Interviewer: The target is a methyltransferase domain-containing protein from Aeromonas, with this sequence: MQKKEWEKGVLSEVQFWSSWVRERGGLWPRDFLDRLDPDLPLRGTLHDLVSSCDGTVITILDCGAGPLTILGKKHTNKRIKITAIDALADEYHKFNYPSPPPILTELCETEHILDSFAKNSFDITYARNTLDHSYDPIRCIMNMIEVTRPGGYIYIQHSANEAEHEKYNGMHQWNFCIENGSLYVWNKRERVDICDLIRGLVCVEAISENGSIHVDVIFRKL

The starting minibinder is: LNFDYSDLKDESASDGEKQEHYQKFYNELLKVYEELKASDSPKALADLFDLAKNAIRAWIIIHQKATPEILKDYYSLIKKIHDEIGKRRKALQ

The predicted pose of the binder on its target:
């Protein structure tokens, strides 16, 4: 991605979130209110992953969290400690929130997690609809694996083939898809079989069906 | 395992020097792989896991800069390391 195109993508991303906060969630006001709720419960898969971790205090890293992490803050039986990171956090701090964010997003690029966080320091690392915006999504995935404790989980959620759908506009430069039972990261120049690349480092705990429009992948670090 | 990545990350090197650095690092990975593959030590599995991490990290650093031939060698080695890890894990069950 050329620097000029990347800079245009950054401005568009900041403008989108600025408008979203100004309009109190826009078309999704319940989502906005939920993210500001310090008592929002974990639900679904993330609840189950936290239940599967050893210990009573479970640490979660939300990679590319945006201005307000989508993660629930409460579990039925365990305490949750969330660290939220984003490359644009300094811009997000300038927004006029109607109440203080329960979790303040910290400035950190997913490509550079290990500059700020020790290896093996989180029970769960999570990324939702953010890795196609990164300069190097393969490095991001490897960093998420490295910062996760052995026996912990790496959970990636993404709309399939987003760069193709967006015609590579803005920050949408990478595609994720499920084929042949594996996660692929690709663009016009390259296509990488992620599960094959990292095969000895993780178990695939869950993976979407081939061709799914919603990529959902859980690795357990070995 | 302790690998020195400074040559792989040297942006000031010429294109030819960079390819030589990548080849040299590959040869170091391969040497360690052959030693571990031949080892009967119970520690070999943990060392193979660490070797896989180093090989993948190196591939990520170089994959947009290295020649196709060098990239193919790295990827093939990564696959061999994974296969050996799998064999040893299965043998422990």
């Amino acid at each position: 991605m050329q620097k000029k195109e990347w800079e245009k993508g950054v401005l568009s991303e900041v403008q989108f979130w600025s408008s979203w906060v100004r309009e109190r969630g826009g078309l999704w006001p319940r989502d906005f209110l939920d993210r500001l709720d310090p008592d929002l419960p974990l639900r679904g898969t993330l609840h189950d992953l936290v239940s599967s971790c050893d210990g009573t205090v479970i640490t979660i890293l939300d990679c590319g969290a945006g201005p307000l992490t989508i993660l629930g803050k409460k579990h039925t039986n365990k305490r949750i400690k969330i660290t939220a990171i984003d490359a644009l956090a300094d811009e997000y701090h300038k927004f006029n929130y109607p109440s203080p964010p329960p979790i303040l997003t910290e400035l950190c690029e997913t490509e550079h997690i290990l500059d700020s966080f020790a290896k093996n320091s989180f029970d769960i690392t999570y990324a939702r609809n953010t890795l196609d915006h990164s300069y190097d999504p393969i490095r991001c995935i490897m960093n998420m694996i490295e910062v996760t404790r052995p026996g912990g989980y790496i959970y990636i959620q993404h709309s399939a083939n987003e760069a193709e759908h967006e015609k590579y506009n803005g920050m949408h430069q990478w595609n994720f898809c499920i084929e042949n039972g594996s996660l692929y990261v690709w663009n016009k120049r390259e296509r990488v079989d992620i599960c094959d690349l990292i095969r000895g480092l993780v178990c695939v705990e869950a993976i979407s069906e081939n061709g799914s429009i919603h990529v959902d992948v859980i690795f357990r670090k070995l | 395992l302790n690998f020195d990545y400074s040559d792989l990350k040297d942006e000031s090197a010429s294109d030819g020097e960079k390819q030589e650095h990548y080849q040299k690092f590959y040869n170091e990975l391969l040497k360690v792989y052959e030693e571990l593959k031949a080892s009967d030590s119970p520690k070999a599995l943990a060392d193979l896991f660490d070797l896989a991490k180093n090989a993948i990290r190196a591939w990520i650093i170089i994959h947009q800069k290295a020649t196709p031939e060098i990239l193919k060698d790295y990827y093939s080695l990564i696959k061999k390391i994974h296969d050996e890890i799998g064999k040893r894990r299965k043998a422990l069950q």

Designer: Every structure here is computed, and every verdict on binding comes from those predictions rather than from measurement.

Interviewer: Is leucine in place of the binder's Ile60 predicted to impair binding?

Designer: Yes, severely. Ile60, on helix 3, rests against the target's Ile138, Arg139 and Met142. With leucine, the binder has no reliable placement. The two are equally greasy but branch differently, so shape probably matters here. The starting sequence remains the working design.

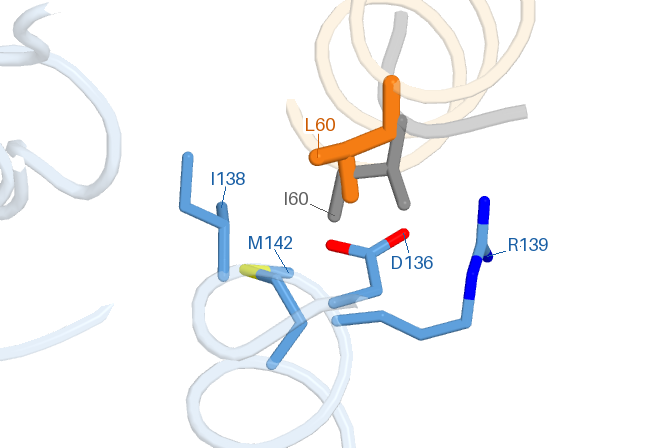
Leucine in place of Ile60 near target Ile138, Arg139 and Met142, with the old side chain gray, the new one orange and target residues blue. These views use one predicted model apiece and draw its polar contacts as dashes; some don't hold up in repeat predictions, and the text doesn't count them.

Interviewer: How about phenylalanine in place of Tyr75: better, worse or equivalent?

Designer: A worse binder, by prediction. On helix 4, either ring lies against target Asp196 and Leu197, but only tyrosine has a hydroxyl to hydrogen-bond with Asp196. Losing that bond is the likely cost, and Tyr75 stays.

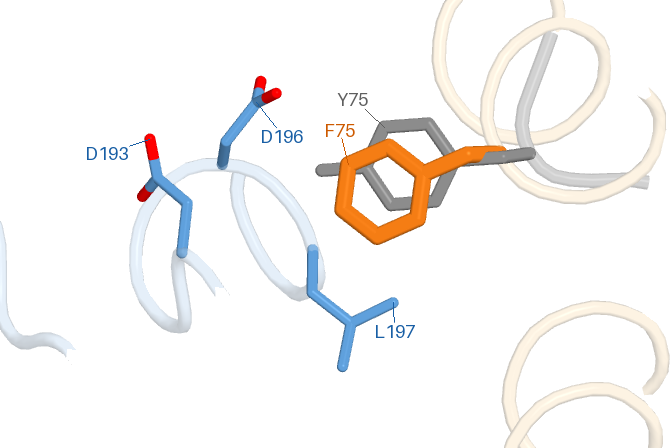
Phenylalanine in place of Tyr75, beside target Asp193, Asp196 and Leu197.

Interviewer: Is asparagine in place of His21 an improvement?

Designer: No, it is predicted to be a long step backward, with no dependable binding mode. His21, on helix 2, has no steady contact with the target, so the interface doesn't explain this. The histidine stays.

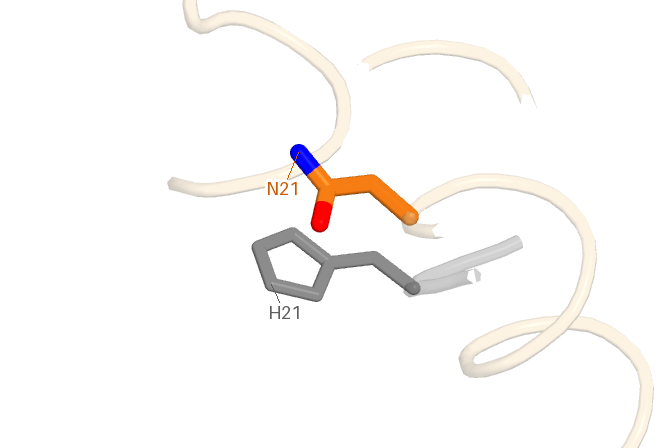
Asparagine in place of His21, with no target residue close enough to draw.

Interviewer: Is binding diminished with phenylalanine in place of His82?

Designer: Yes, the predicted binding is diminished. His82, on helix 4, hydrogen-bonds to the target backbone at Leu197 and Gly200. Phenylalanine touches target Arg199, Gly200 and Leu201 but cannot make those bonds. Other contacts shift too, with the binder's Ile56 losing target Leu197. This site seems to need a polar group, so the mutation is dropped.

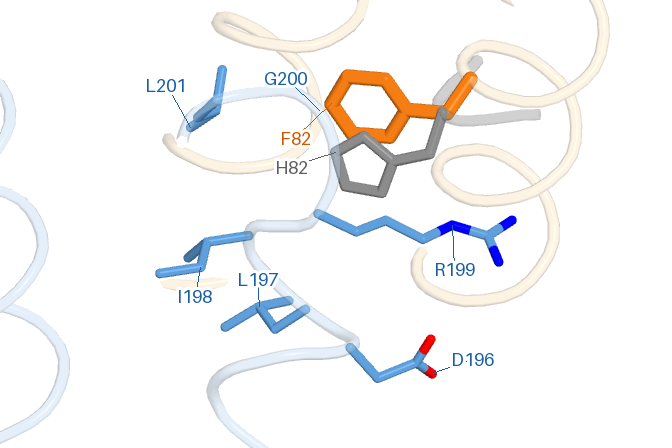
Phenylalanine in place of His82, along target Asp196 through Leu201.

Interviewer: Does arginine in place of Lys53 impair binding?

Designer: No, it improves predicted binding. Lys53, on helix 3, touches target Leu201 and sits near the like-charged Lys221. Arginine keeps Leu201 and also reaches the target's Met142 and Glu146, although it now has a positive neighbour in target Lys119. The wider contact, including an acidic partner, probably accounts for the gain. Arg53 enters the working design.

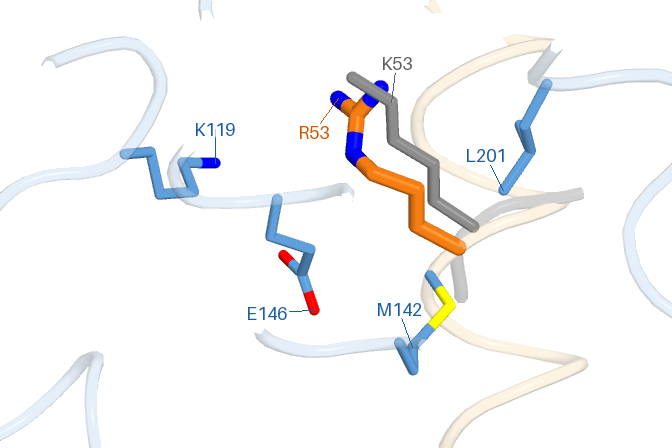
Arginine in place of Lys53, among target Lys119, Met142, Glu146 and Leu201.

Interviewer: How would you rate threonine in place of Ile56, leucine in place of Ile78 and glutamine in place of Lys79, together?

Designer: Much worse in the prediction, which finds no convincing complex. Ile56, on helix 3, nestles against target Met142, Leu197 and Leu201, a greasy patch that smaller, polar threonine may suit poorly. Ile78 and Lys79, on helix 4, only graze target Leu197 and Arg199, respectively. This design can't separate the effects, and none of the mutations is kept.

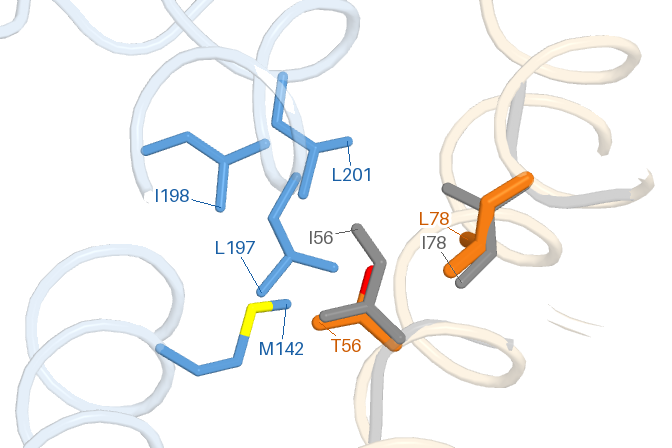
Threonine in place of Ile56 and leucine in place of Ile78, laid onto the earlier design's pose near target Met142, Leu197, Ile198 and Leu201.

Interviewer: Does asparagine in place of His82 improve on the working design?

Designer: Yes, it is a predicted improvement. Asparagine gives up contact with target Ile198, but keeps the backbone hydrogen bonds to Leu197 and Gly200 and adds one to the backbone of Asp196. The binder's Trp59, Ile78 and Ile85 also settle against target Ile138, Leu197 and Gly200, respectively. A compact amide seems to suit this backbone while letting its neighbours close in. Asn82 is carried forward.

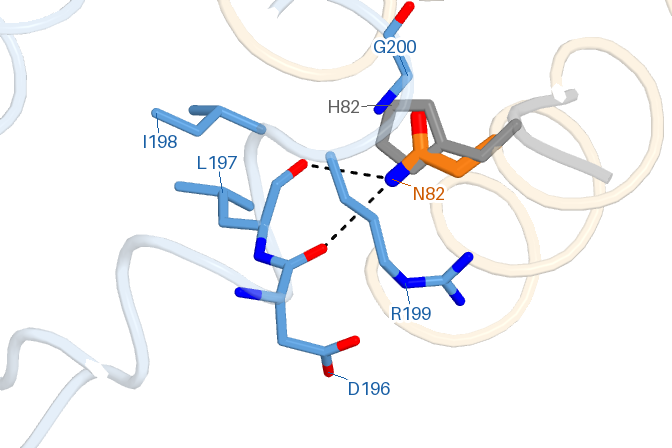
Asparagine in place of His82, along target Asp196 through Gly200.

Interviewer: Does glutamine in place of Lys79, on its own, diminish binding?

Designer: Yes, sharply in the prediction, where the binder finds no settled position. Lys79 only brushes target Asp196 and Arg199. Its charge might help near the aspartate, but such light contacts don't explain so large a loss. It stays, and this mutation alone could account for the earlier triple mutant's result.

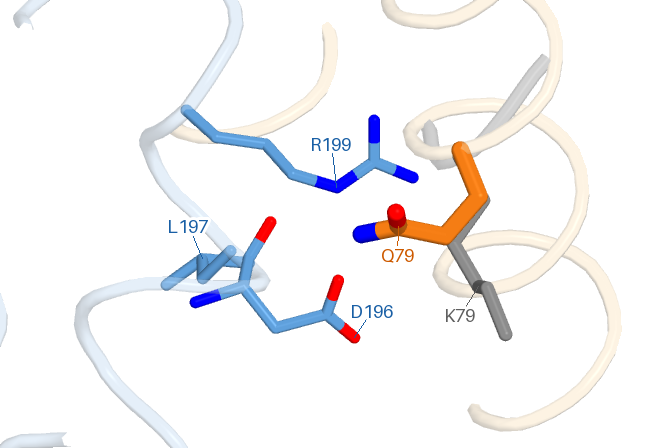
Glutamine in place of Lys79, laid onto the earlier design's pose near target Asp196, Leu197 and Arg199.

Interviewer: Do aspartate in place of Phe49, alanine in place of Trp59 and valine in place of Ile85 impair binding?

Designer: Yes, predicted binding is badly impaired, and no trustworthy arrangement emerges. On helix 3, Phe49 covers target Leu201 and Leu222, while Trp59 covers Ile138, Val192 and Leu197. Ile85, on helix 4, meets target Gly200. Together the mutations remove much nonpolar surface, a plausible cause, though none can be singled out. All are discarded.

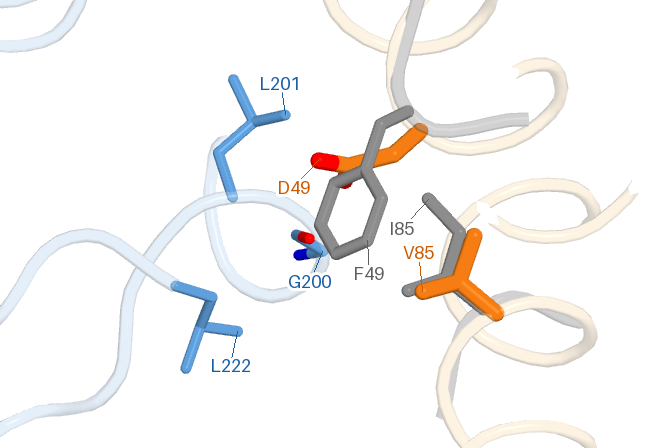
Aspartate in place of Phe49 and valine in place of Ile85, laid onto the earlier design's pose near target Gly200, Leu201 and Leu222.

Interviewer: Where does aspartate in place of Asn27 leave the binder?

Designer: About equivalent, by prediction. Neither residue at this helix 2 position makes a lasting target contact, which fits the lack of effect. The working design is unchanged.

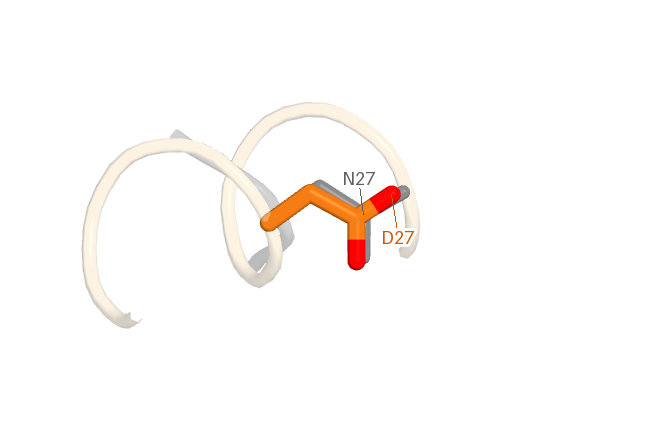
Aspartate in place of Asn27, with no target residue close enough to draw.

Interviewer: Is a design with asparagine in place of Arg57, leucine in place of Ile60 and glutamine in place of Arg89 an improvement?

Designer: No, it is a large predicted setback. Arg57, on helix 3, forms a salt bridge with target Glu146 and a hydrogen bond with Asn143, whereas asparagine bonds only to Arg139. Leu60 lacks the contact with target Met142, and Gln89, on helix 4, still touches target Leu222. The binder's Ile56 and Trp59 lose nonpolar contacts too. Leu60 is a suspect, having fared badly alone, but the others may contribute. Nothing is kept.

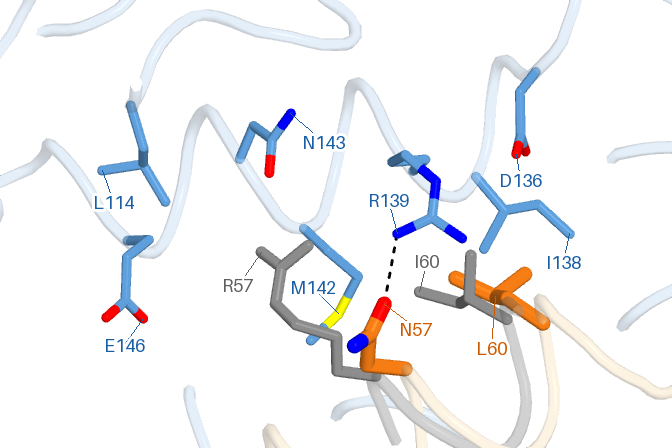
Leucine in place of Ile60 and asparagine in place of Arg57, near target Ile138, Arg139, Met142, Asn143 and Glu146.

Interviewer: Is binding diminished with tyrosine in place of Arg53, leucine in place of Arg57 and isoleucine in place of Asn82?

Designer: Yes, greatly, according to a prediction that cannot place the binder with confidence. In the working design, both arginines form salt bridges with target Glu146, and Asn82 bonds to the target backbone. The replacements can't form those salt bridges, and isoleucine's side chain can't hydrogen-bond. The combined loss may be the cause, and the working design stands.

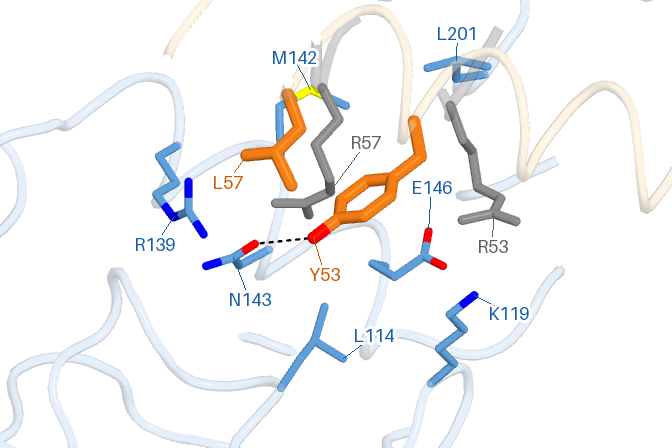
Tyrosine in place of Arg53 and leucine in place of Arg57, near target Lys119, Met142, Asn143, Glu146 and Leu201.

Interviewer: Does tryptophan in place of Ile56 impair binding?

Designer: Yes, heavily in the prediction, which gives no credible docking. Ile56 fits against target Leu197 and Leu201. Tryptophan is also hydrophobic, but probably too bulky for the space. Ile56 stays.

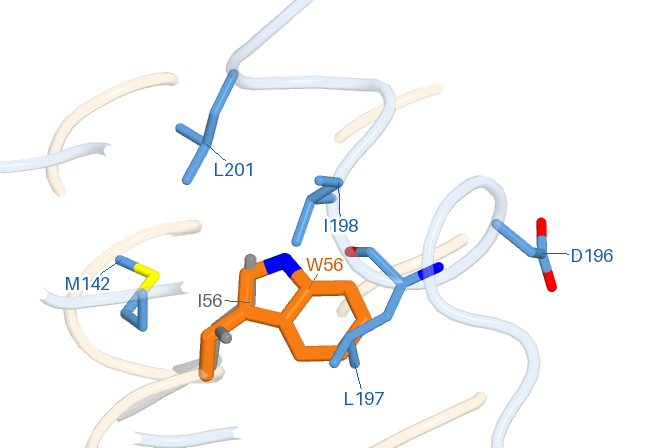
Tryptophan in place of Ile56, laid onto the earlier design's pose near target Met142, Leu197 and Leu201.

Interviewer: What is the verdict on aspartate in place of Asn27, tyrosine in place of Arg57 and lysine in place of Leu71?

Designer: A far better binder, as predicted. Tyr57 gives up the salt bridge to target Glu146, but lies against Met142, hydrogen-bonds to the backbone of Met142 and Asn143, and keeps a bond to Asn143's side chain. It also removes a positive charge beside target Arg139. Neither Asp27 nor Lys71, on helix 4, has a steady target contact, and Asp27 was neutral alone. The contacts point toward tyrosine, but its effect isn't separated from the others. All three join the working design.

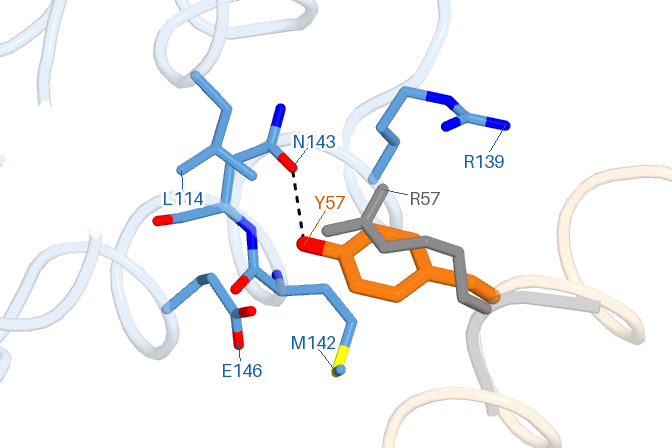
Tyrosine in place of Arg57, near target Arg139, Met142, Asn143 and Glu146.

Interviewer: Do tyrosine in place of Arg53, glutamine in place of Ile60 and glutamate in place of Lys79 improve on that?

Designer: No, predicted binding falls a long way. Tyr53 touches target Met142, Ile145, Glu146 and Leu201 but loses the salt bridge. Gln60 hydrogen-bonds to target Asp136 and Arg139 while leaving Met142. Glu79 puts a negative charge beside target Asp196. Any of these could outweigh the new contacts, and none is adopted.

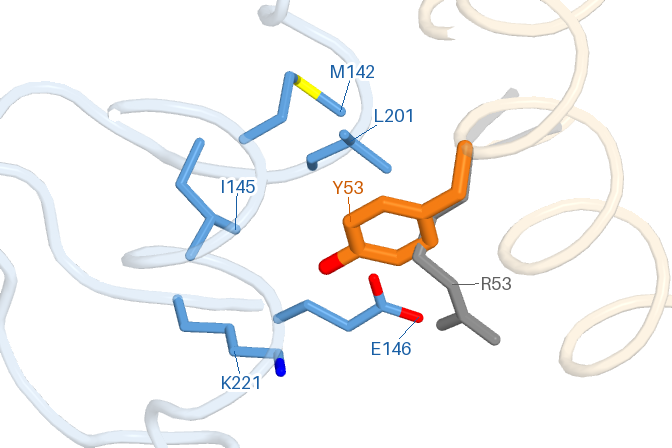
Tyrosine in place of Arg53, near target Met142, Ile145, Glu146, Leu201 and Lys221.

Interviewer: Is binding diminished with glutamate in place of Phe49?

Designer: No, predicted binding is essentially undiminished. The ring's contact with target Leu201 and Leu222 gives way to a light touch on Gly200 and Leu201. Gains elsewhere may compensate: the binder's Lys71 forms a salt bridge with target Glu190, and Trp59 meets target Ile138. The ring seems dispensable here, but with no net gain, the working design keeps it.

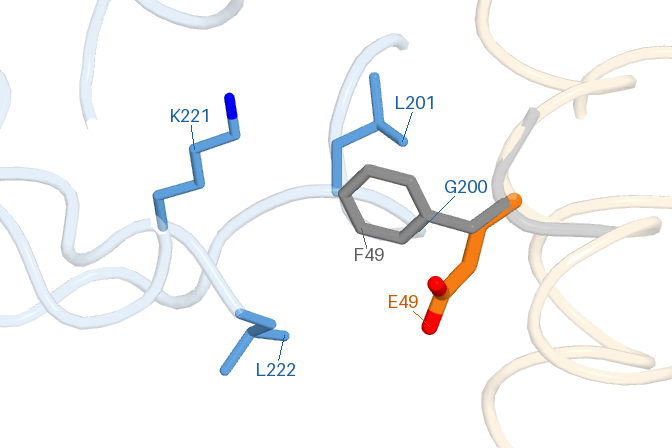
Glutamate in place of Phe49, near target Gly200, Leu201, Lys221 and Leu222.

Interviewer: Do glutamine in place of Arg53, phenylalanine in place of Tyr57 and glutamine in place of Asn82 impair binding?

Designer: Yes, they are predicted to. Gln53 keeps target Leu201 but loses Glu146. Phe57 touches target Arg139 and Met142 without tyrosine's hydrogen bonds. The longer Gln82 bonds to target Leu197 and Arg199 but loses Asp196 and Gly200, and the binder's Ile78 and Ile85 lose their contacts. A new salt bridge from Lys79 to target Asp196 apparently doesn't make up for this. The blame can't be divided, and the mutations are dropped.

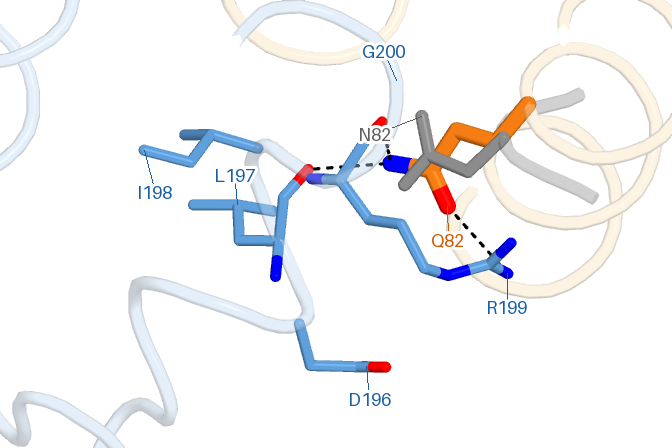
Glutamine in place of Asn82, along target Asp196 through Gly200.

Interviewer: Which design comes out best overall?

Designer: The one carrying Asp27, Arg53, Tyr57, Lys71 and Asn82. It has a confidently modelled interface and is predicted to bind far better than the start. Its sequence is: LNFDYSDLKDESASDGEKQEHYQKFYDELLKVYEELKASDSPKALADLFDLARNAIYAWIIIHQKATPEIKKDYYSLIKKINDEIGKRRKALQ

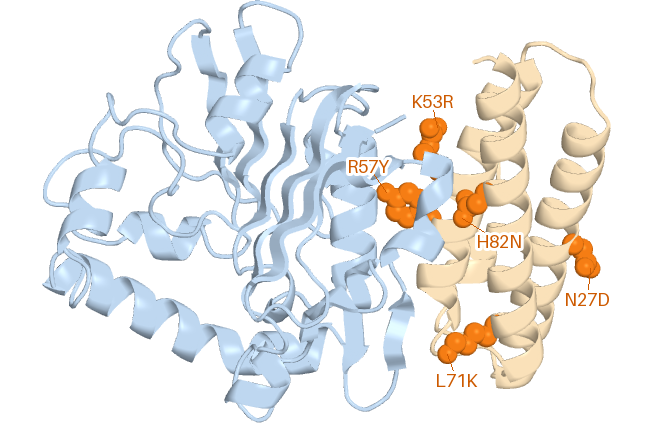
The final complex, with the target pale blue, the binder pale orange and side chains that differ from the start as orange spheres.

Interviewer: What does this target want from a binder?

Designer: The predictions favor a closely fitted nonpolar core on helix 3, with isoleucines at binder positions 56 and 60 and tryptophan at 59, covering target Ile138, Met142, Val192, Leu197 and Leu201. Beside it, they favor arginine at 53 to reach target Glu146 and, less certainly, tyrosine at 57 to bond with Met142 and Asn143.

On helix 4, they favor tyrosine's hydroxyl at 75 for target Asp196, and a small amide at 82 for the backbone at Asp196, Leu197 and Gly200. The binder's His63 and Gln64 also bond to target Glu190, and Asp83 to target Arg199, though these go untested. Position 27 tolerates aspartate, and 49 tolerates glutamate.

The predictions argue against extra bulk at 56, altered branching at 60, and rings that cannot hydrogen-bond at 75 or 82. They also favor keeping the binder's His21 and Lys79, which matter more than their contacts suggest.